The target is a thioredoxin-dependent peroxiredoxin from a Flavobacteriaceae bacterium: MLNLGDKVEEFEGFNQDGRKVKLSDYLDKNLILFFYPKASTPGCTLEACNLSEHFEDFQKKGYNVLGVSADSVERQKKFKEKFNLSYDLIADVDKKIIDQFGVFGEKQFMGKTHMGIYRTTFVISKQSVITQRIDKVKTKEHHSQIQIE

The starting design is a 68-residue minibinder: RSLVRFKSKEAARDFREYVRRQGLTPEEAFDEALDFYEANGTKPVIIFLASDDFDKRMRAHEELKALL

Predicted complex (target, then binder):
Amino acid sequence: MLNLGDKVEEFEGFNQDGRKVKLSDYLDKNLILFFYPKASTPGCTLEACNLSEHFEDFQKKGYNVLGVSADSVERQKKFKEKFNLSYDLIADVDKKIIDQFGVFGEKQFMGKTHMGIYRTTFVISKQSVITQRIDKVKTKEHHSQIQIE
Amino acid sequence: RSLVRFKSKEAARDFREYVRRQGLTPEEAFDEALDFYEANGTKPVIIFLASDDFDKRMRAHEELKALL
């Protein structure tokens, strides 16, 4: 998993509209990049909506927001539209970006294991350097866990 | 018909205890259970009958929440 001080290499993917985007497209500001297991689930919805409610404040303070999961373009578009999310979502179906950040791995549920996406948030500077990593997301108040400088 | 079924009464009880020990909210518990179910199919502790339909998924969330 990438960590504080790591340089993030350029990546590309398709957003919720099927448009190809790159990391550098979001680095006109600092970037809040959050990874979620699955679009439109109760916990992921609370997390995404909380960040959306604070999106204008983040922008004023020099921060973009970008969400990433392995959901299809269609599912990301439905998620964004249904909940009126203010920012782009990347459909990382092949998990290329997810694997680059190292947020896919072994998870436990009731003593059994499976592979899945870790709910993780990175803050990336305009210089493409990780300045914060949040591994224990509080879905209802995630905005408060992000250090704005 | 229920949209969430446990394999047994013991499995339901074990789930509730797991959620409590982990300090999960009902929303987080639902997300973890669904993630496990989709990764492993229908054989685990819990079964979601309509995991791909958003409206049915939200009703299943309410059913699961009532058990917690």

The binder's second helix lies across the site, meeting the target's T41, P42, G43 and C44, where a loop enters a helix, and its basic residues K38, K107 and R119. The first helix faces the target's F109 and M110, while the third reaches the target's P42, K82 and F83. All structures and binding effects described here come from computation, not from experiment. Each mutant is compared with the template, the best design so far. Residues belong to the binder unless assigned to the target.

What does E28K+D31Y+N40F do to the second helix? E28 hydrogen-bonds to target T139, and N40 grazes target T113 and H114. D31 hydrogen-bonds to the target's T41 and the backbone of its G43 and C44, and forms a salt bridge with its R119. Predicted binding is greatly reduced, and the binder cannot be placed reliably. Swapping a tightly coordinated carboxylate for a bulky ring is a plausible cause, but the three mutations cannot be separated.

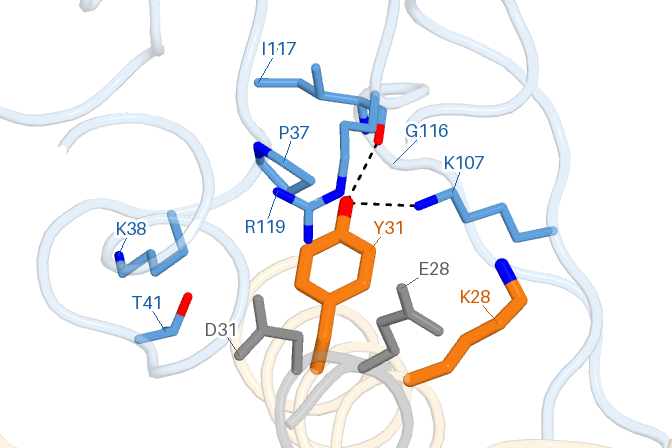
D31Y and E28K near target T41, K107 and R119, with old side chains in gray, new ones in orange and target residues in blue. The close-ups each come from a single predicted structure, whose polar contacts are dashed; only those that persist from model to model count as bonds in the text.

How does E32W+F54P fare? E32 rests against target F109, and F54, in the third helix, against target K82 and F83. The pair is predicted to be strongly deleterious, leaving no trustworthy model of the complex. Proline may disrupt the helix, and tryptophan may be too large for its place.

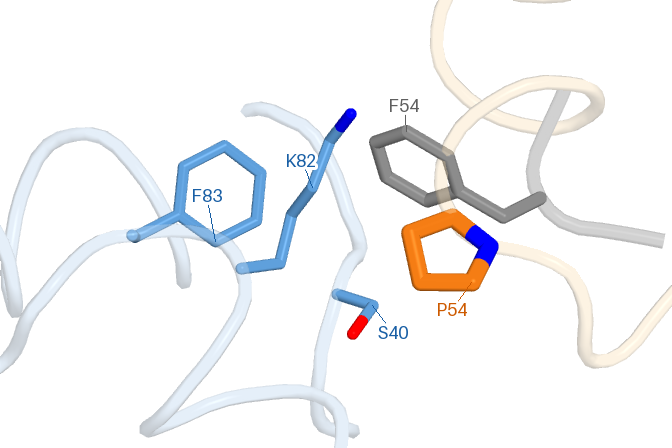
F54P beside target S40, K82 and F83.

What follows from A11V+F15L in the first helix? A11 brushes target M110, while F15 leans on target F109 and M110. Predicted binding is essentially unchanged. V11 and L15 keep those contacts, and E32 gains a salt bridge to target K107. Position 15 apparently needs no aromatic ring to cover this nonpolar patch.

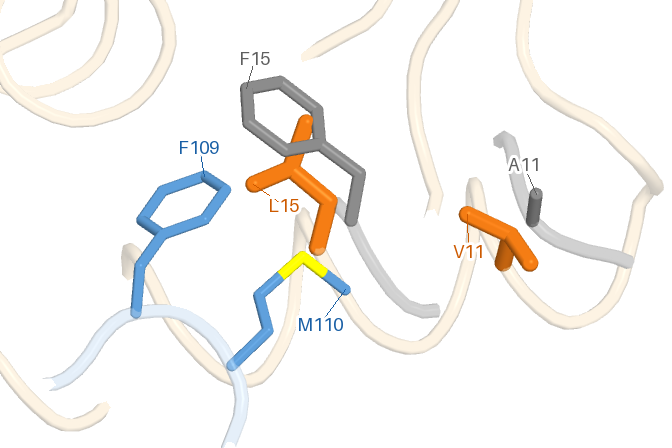
F15L and A11V next to target F109 and M110.

What happens with E32W alone, at the glutamate that lies against target F109? This mutant underperforms badly in silico, and its placement is uncertain. E32W is therefore damaging without F54P, whose own effect remains unknown. The indole probably crowds the target, and it cannot pair with the nearby target K107.

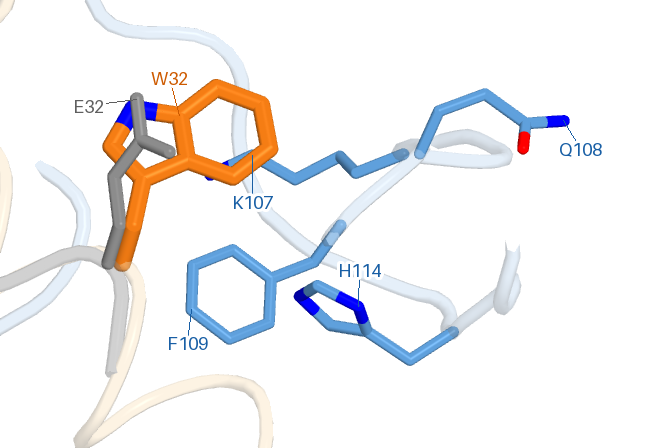
E32W among target K107, Q108, F109 and H114.

What is the effect of D14T+D31E? D14, in the first helix, skims target M110, while D31 holds its polar network with target T41, G43, C44 and R119. The mutant is predicted to bind more weakly, with no dependable binding geometry. Glutamate keeps the charge, but its extra methylene may push the carboxylate out of register. D14T could also contribute.

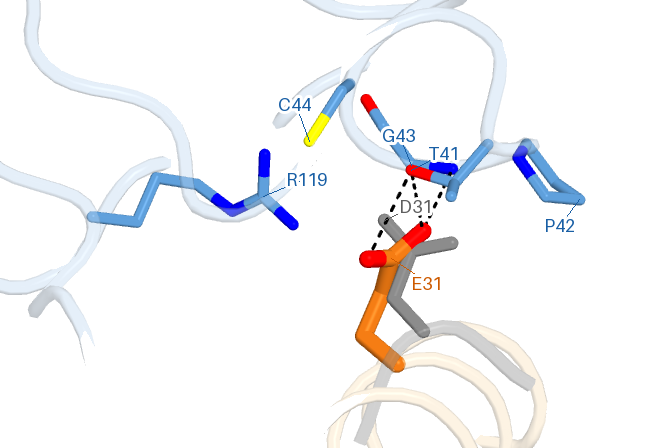
D31E near target T41, G43, C44 and R119.

What about D31E+N40Y+R57I? Besides altering the same aspartate, this replaces N40, at the edge of target T113 and H114, and R57, a third-helix residue close to the like charges of target K38 and R75. Predicted binding is reduced, and again the complex is poorly defined. Any relief of repulsion seems insufficient. Suspicion falls on the shared D31E, though it has not been isolated.

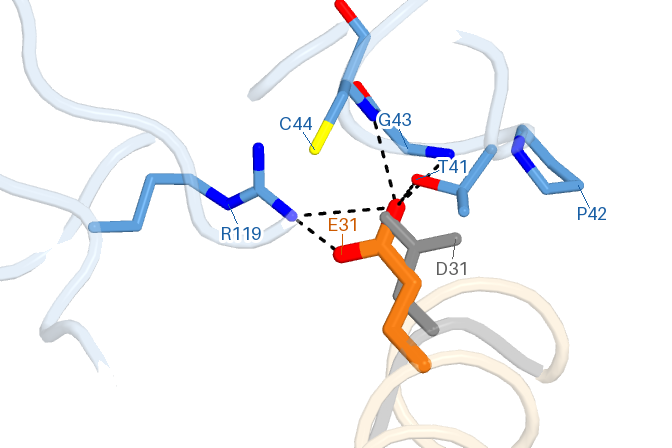
D31E with target T41, P42, G43, C44 and R119.

Where does F36M+E38L lead? In the second helix, F36 lies against target F109, K112 and H114, and E38 forms a salt bridge with target K38. The combination is predicted to be neutral. M36 retains target F109 and H114, and L38 still touches target K38. Y18 loses a hydrogen bond to the target's Q108 backbone, while E32 pairs with target K107. The retained packing and new charge pair may offset the losses.

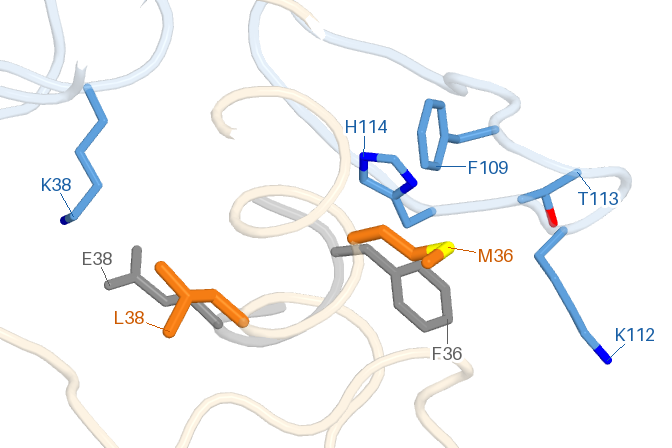
F36M and E38L near target K38, F109, K112 and H114.

What does removing a hydroxyl with Y18F do? Y18, in the first helix, makes that backbone hydrogen bond to target Q108 and covers target F109 and M110. Predicted binding is improved, and this mutant becomes the template. F18 sits against all three target residues, suggesting that ring packing matters more here than the hydrogen bond. E27 gains a salt bridge to target K140 and E32 one to target K107, although the latter also appears in neutral mutants.

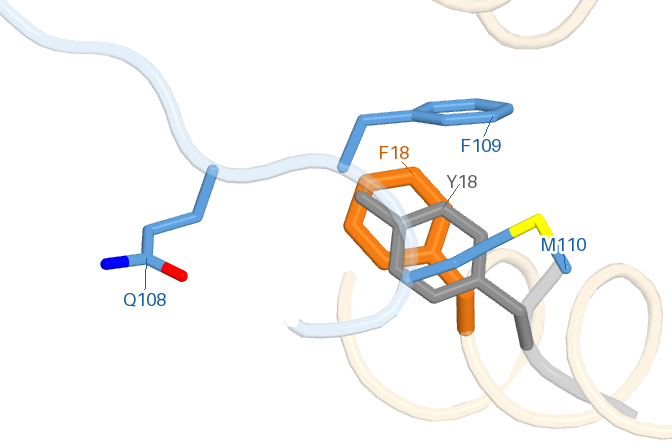
Y18F against target Q108, F109 and M110.

How does V45S+H61L compare? V45, in a loop, contacts target F109 and M110, and H61, in the third helix, contacts target P42. The mutant outperforms the template in silico and replaces it. S45 only grazes target M110, while L61 stays on target P42. Leucine may suit the nonpolar proline ring better than histidine does, but neither mutation can be credited alone.

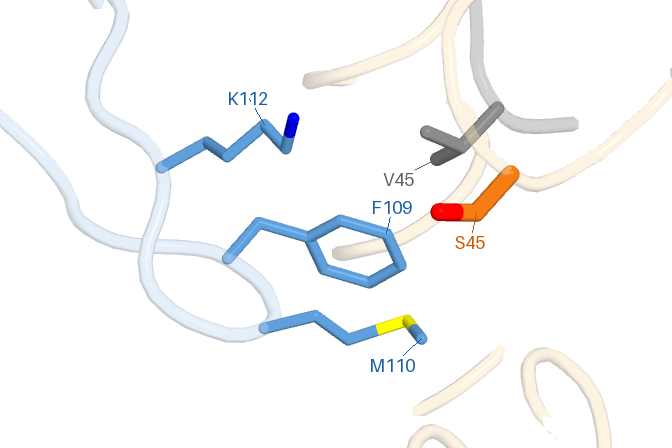
V45S near target F109, M110 and K112.

What comes of D31Q+P44E? D31 sits in its polar network, and the loop residue P44 touches target K112. The pair is predicted to be deleterious. Q31 keeps a hydrogen bond to target T41 and touches target P37, but loses the backbone bonds and the salt bridge. E44 finds no lasting partner, and E28 loses its bonds to target T139. A longer, neutral amide seems a poor substitute for aspartate, though losing the proline may also matter.

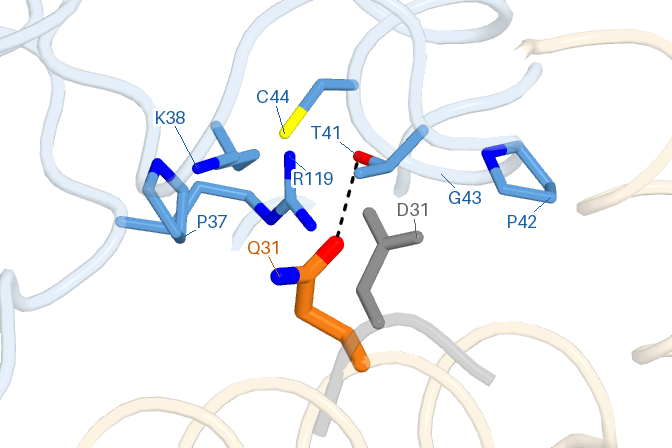
D31Q among target P37, T41, G43, C44 and R119.

How does F18Y+S45V+M58Q behave? F18 covers target F109 and M110, S45 brushes target M110, and M58, in the third helix, rests on target P42. Predicted binding is reduced. Y18 keeps the ring contacts and V45 packs against target M110, but Q58 scarcely reaches target P42. F54 loses contact with target S40 and T45, and E32 loses its salt bridge. Undoing the beneficial Y18F and making position 58 polar may both contribute.

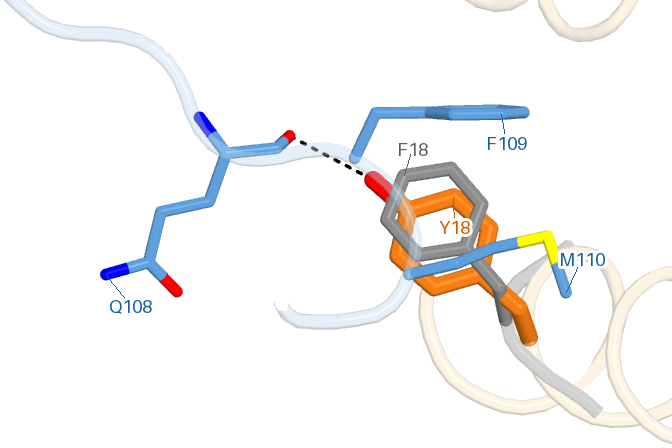
F18Y beside target Q108, F109 and M110.

What does A11D+D14E+F54Y bring? A11 and D14 lie at the fringe of target M110, while F54 nestles among target S40, T45, K82 and F83. This mutant is predicted to bind more tightly and is the new template. D11 and E14 remain peripheral, Y54 preserves the packing, and D55 gains a salt bridge to target K82. Tyrosine may suit this partly polar pocket, although the added negative charge could also help near a lysine-rich site.

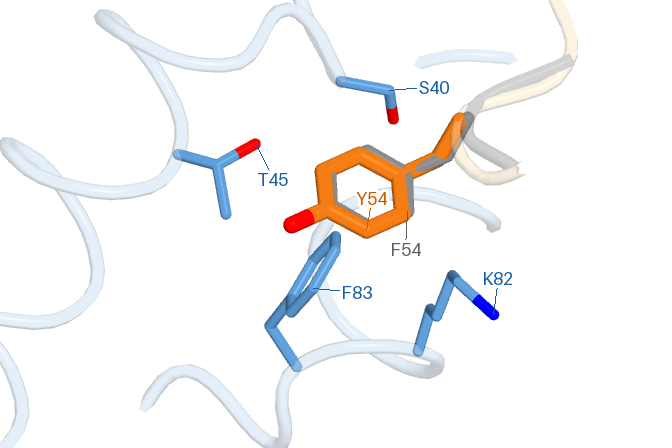
F54Y among target S40, T45, K82 and F83.

What happens when F30Y adds a hydroxyl to the second-helix ring lying on target P42? Predicted binding is about the same, so the template stays. Y30 keeps the contact, and L34 picks up one with target K38. The ring, common to both residues, probably does the work.

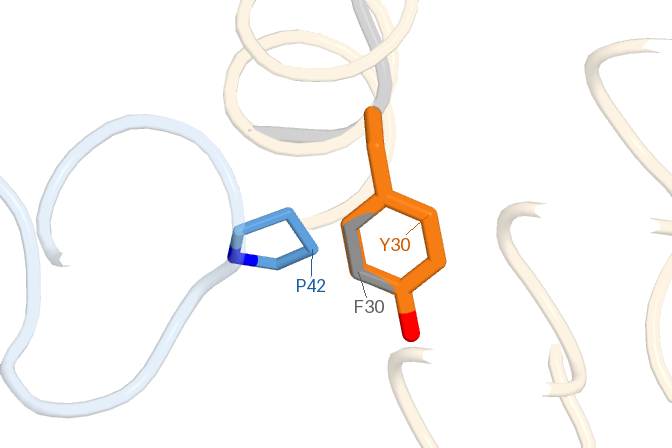
F30Y against target P42.

What is the result of T25S+D35A+M58Q? T25, in a loop, skims target T139, and M58 rests on target P42. D35, in the second helix, pairs with target K107 and hydrogen-bonds to target H114. The mutant underperforms in silico. S25 stays peripheral, A35 loses both polar interactions, and Q58 has no stable contact. E27 gains a backbone hydrogen bond to target G43, but Y54 slips from target S40 and T45, and D55 loses its salt bridge. Both M58Q mutants loosen position 54, hinting that methionine helps seat the third helix.

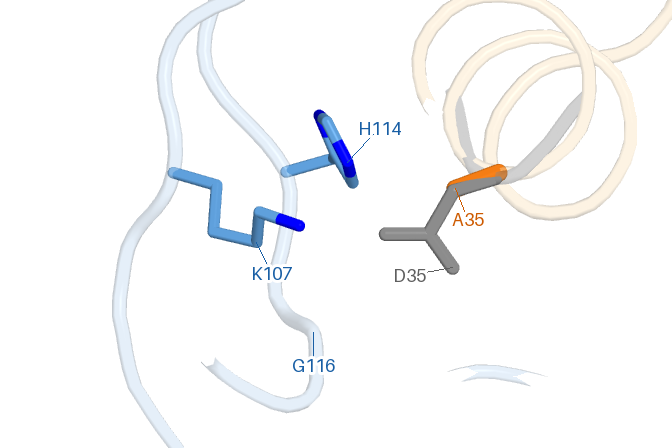
D35A near target K107, H114 and G116.

What does D31L do by itself, replacing the aspartate bound to target T41, G43, C44 and R119? It is predicted to be severely deleterious. L31 contacts only target P37, and E28 separates from target T139. Leucine is close to aspartate in size and shape, so the loss most likely reflects the missing charge and hydrogen bonds.

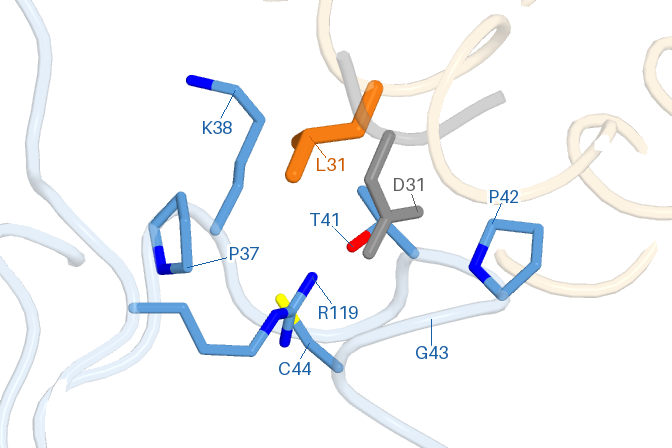
D31L among target P37, T41, G43, C44 and R119.

How does N40M fare, at a position that only grazes target T113 and H114? It is predicted to be neutral and is not retained. M40 is just as peripheral, and D35 now touches target H114 without a hydrogen bond. This edge position seems to contribute little.

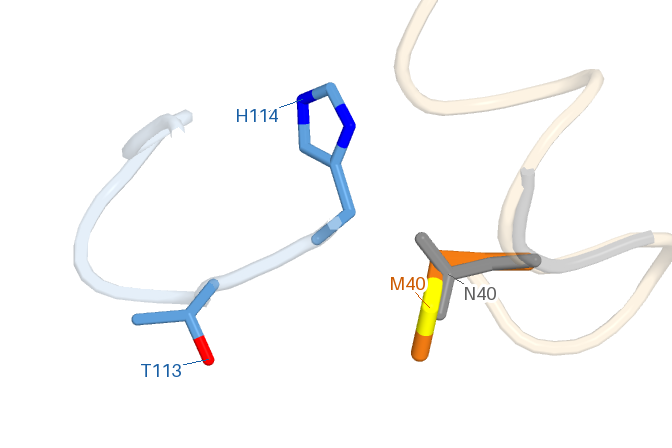
N40M near target T113 and H114.

What follows from F15I+Q22R+Y54N? F15 covers target F109 and M110, Q22 in the same helix brushes target K136, and Y54 fills the pocket beside target F83. The mutant is predicted to bind much more weakly. I15 retains only target M110, R22 grazes target Q108, and N54 hardly reaches target S40 and K82. The salt bridges of E32 and D55 disappear, as does a bond from R57 to the target's A39 backbone. Reduced packing on both flanks is the likely cause, with the shares unresolved.

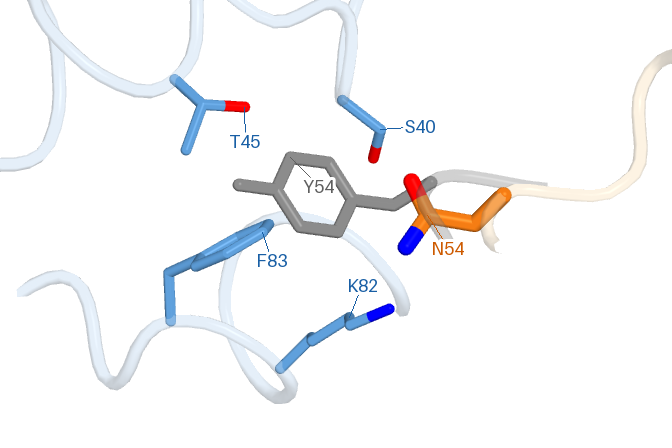
Y54N near target S40, T45, K82 and F83.

What does A33H do, where a second-helix methyl group meets target F109? Predicted binding is sharply reduced. H33 still touches that ring, but I46 no longer does, and Y54 loses target S40 and T45. The larger side chain probably wedges the partners apart.

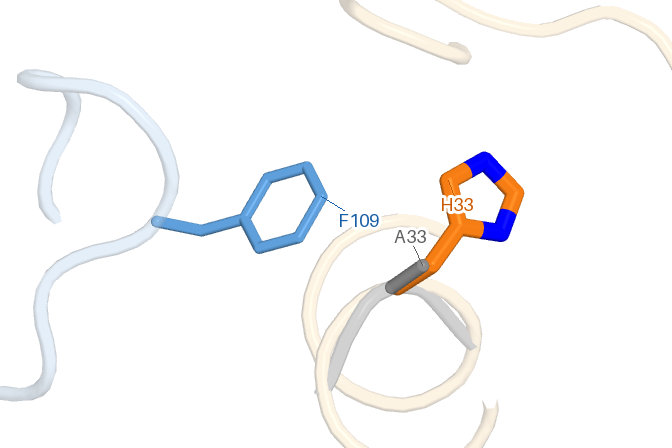
A33H against target F109.

The best design carries A11D+D14E+Y18F+V45S+F54Y+H61L. It has a confidently modelled interface and far outperforms the starting design in silico: RSLVRFKSKEDAREFREFVRRQGLTPEEAFDEALDFYEANGTKPSIIFLASDDYDKRMRALEELKALL

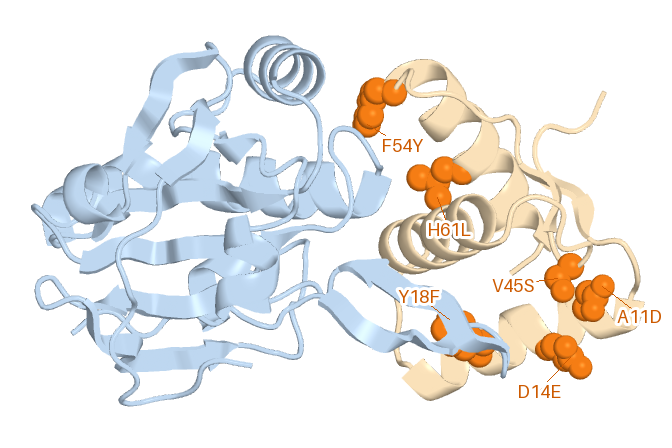
The final complex, with the target in pale blue, the binder in pale orange and side chains that differ from the start as orange spheres.

For this target, the predictions favor aspartate at binder position 31, where a short carboxylate meets the target's T41, G43, C44 and R119. Every mutant that replaces it fares worse. The best design surrounds it with other acids: E28 at target T139, and E32 and D35 at target K107.

On the target's F109 and M110, the predictions favor nonpolar cover, with phenylalanine at 18, phenylalanine or leucine at 15, and a small alanine at 33. Target P42 appears to suit an aromatic ring at 30, methionine at 58 and leucine at 61, while the pocket by target K82 and F83 suits an aromatic residue at 54, though the evidence for 54, 58 and 61 comes from combined mutations. Positions 11, 36, 38 and 40 look more forgiving. The clearest things to avoid are a hydrophobic residue at 31, tryptophan at 32 and added bulk at 33.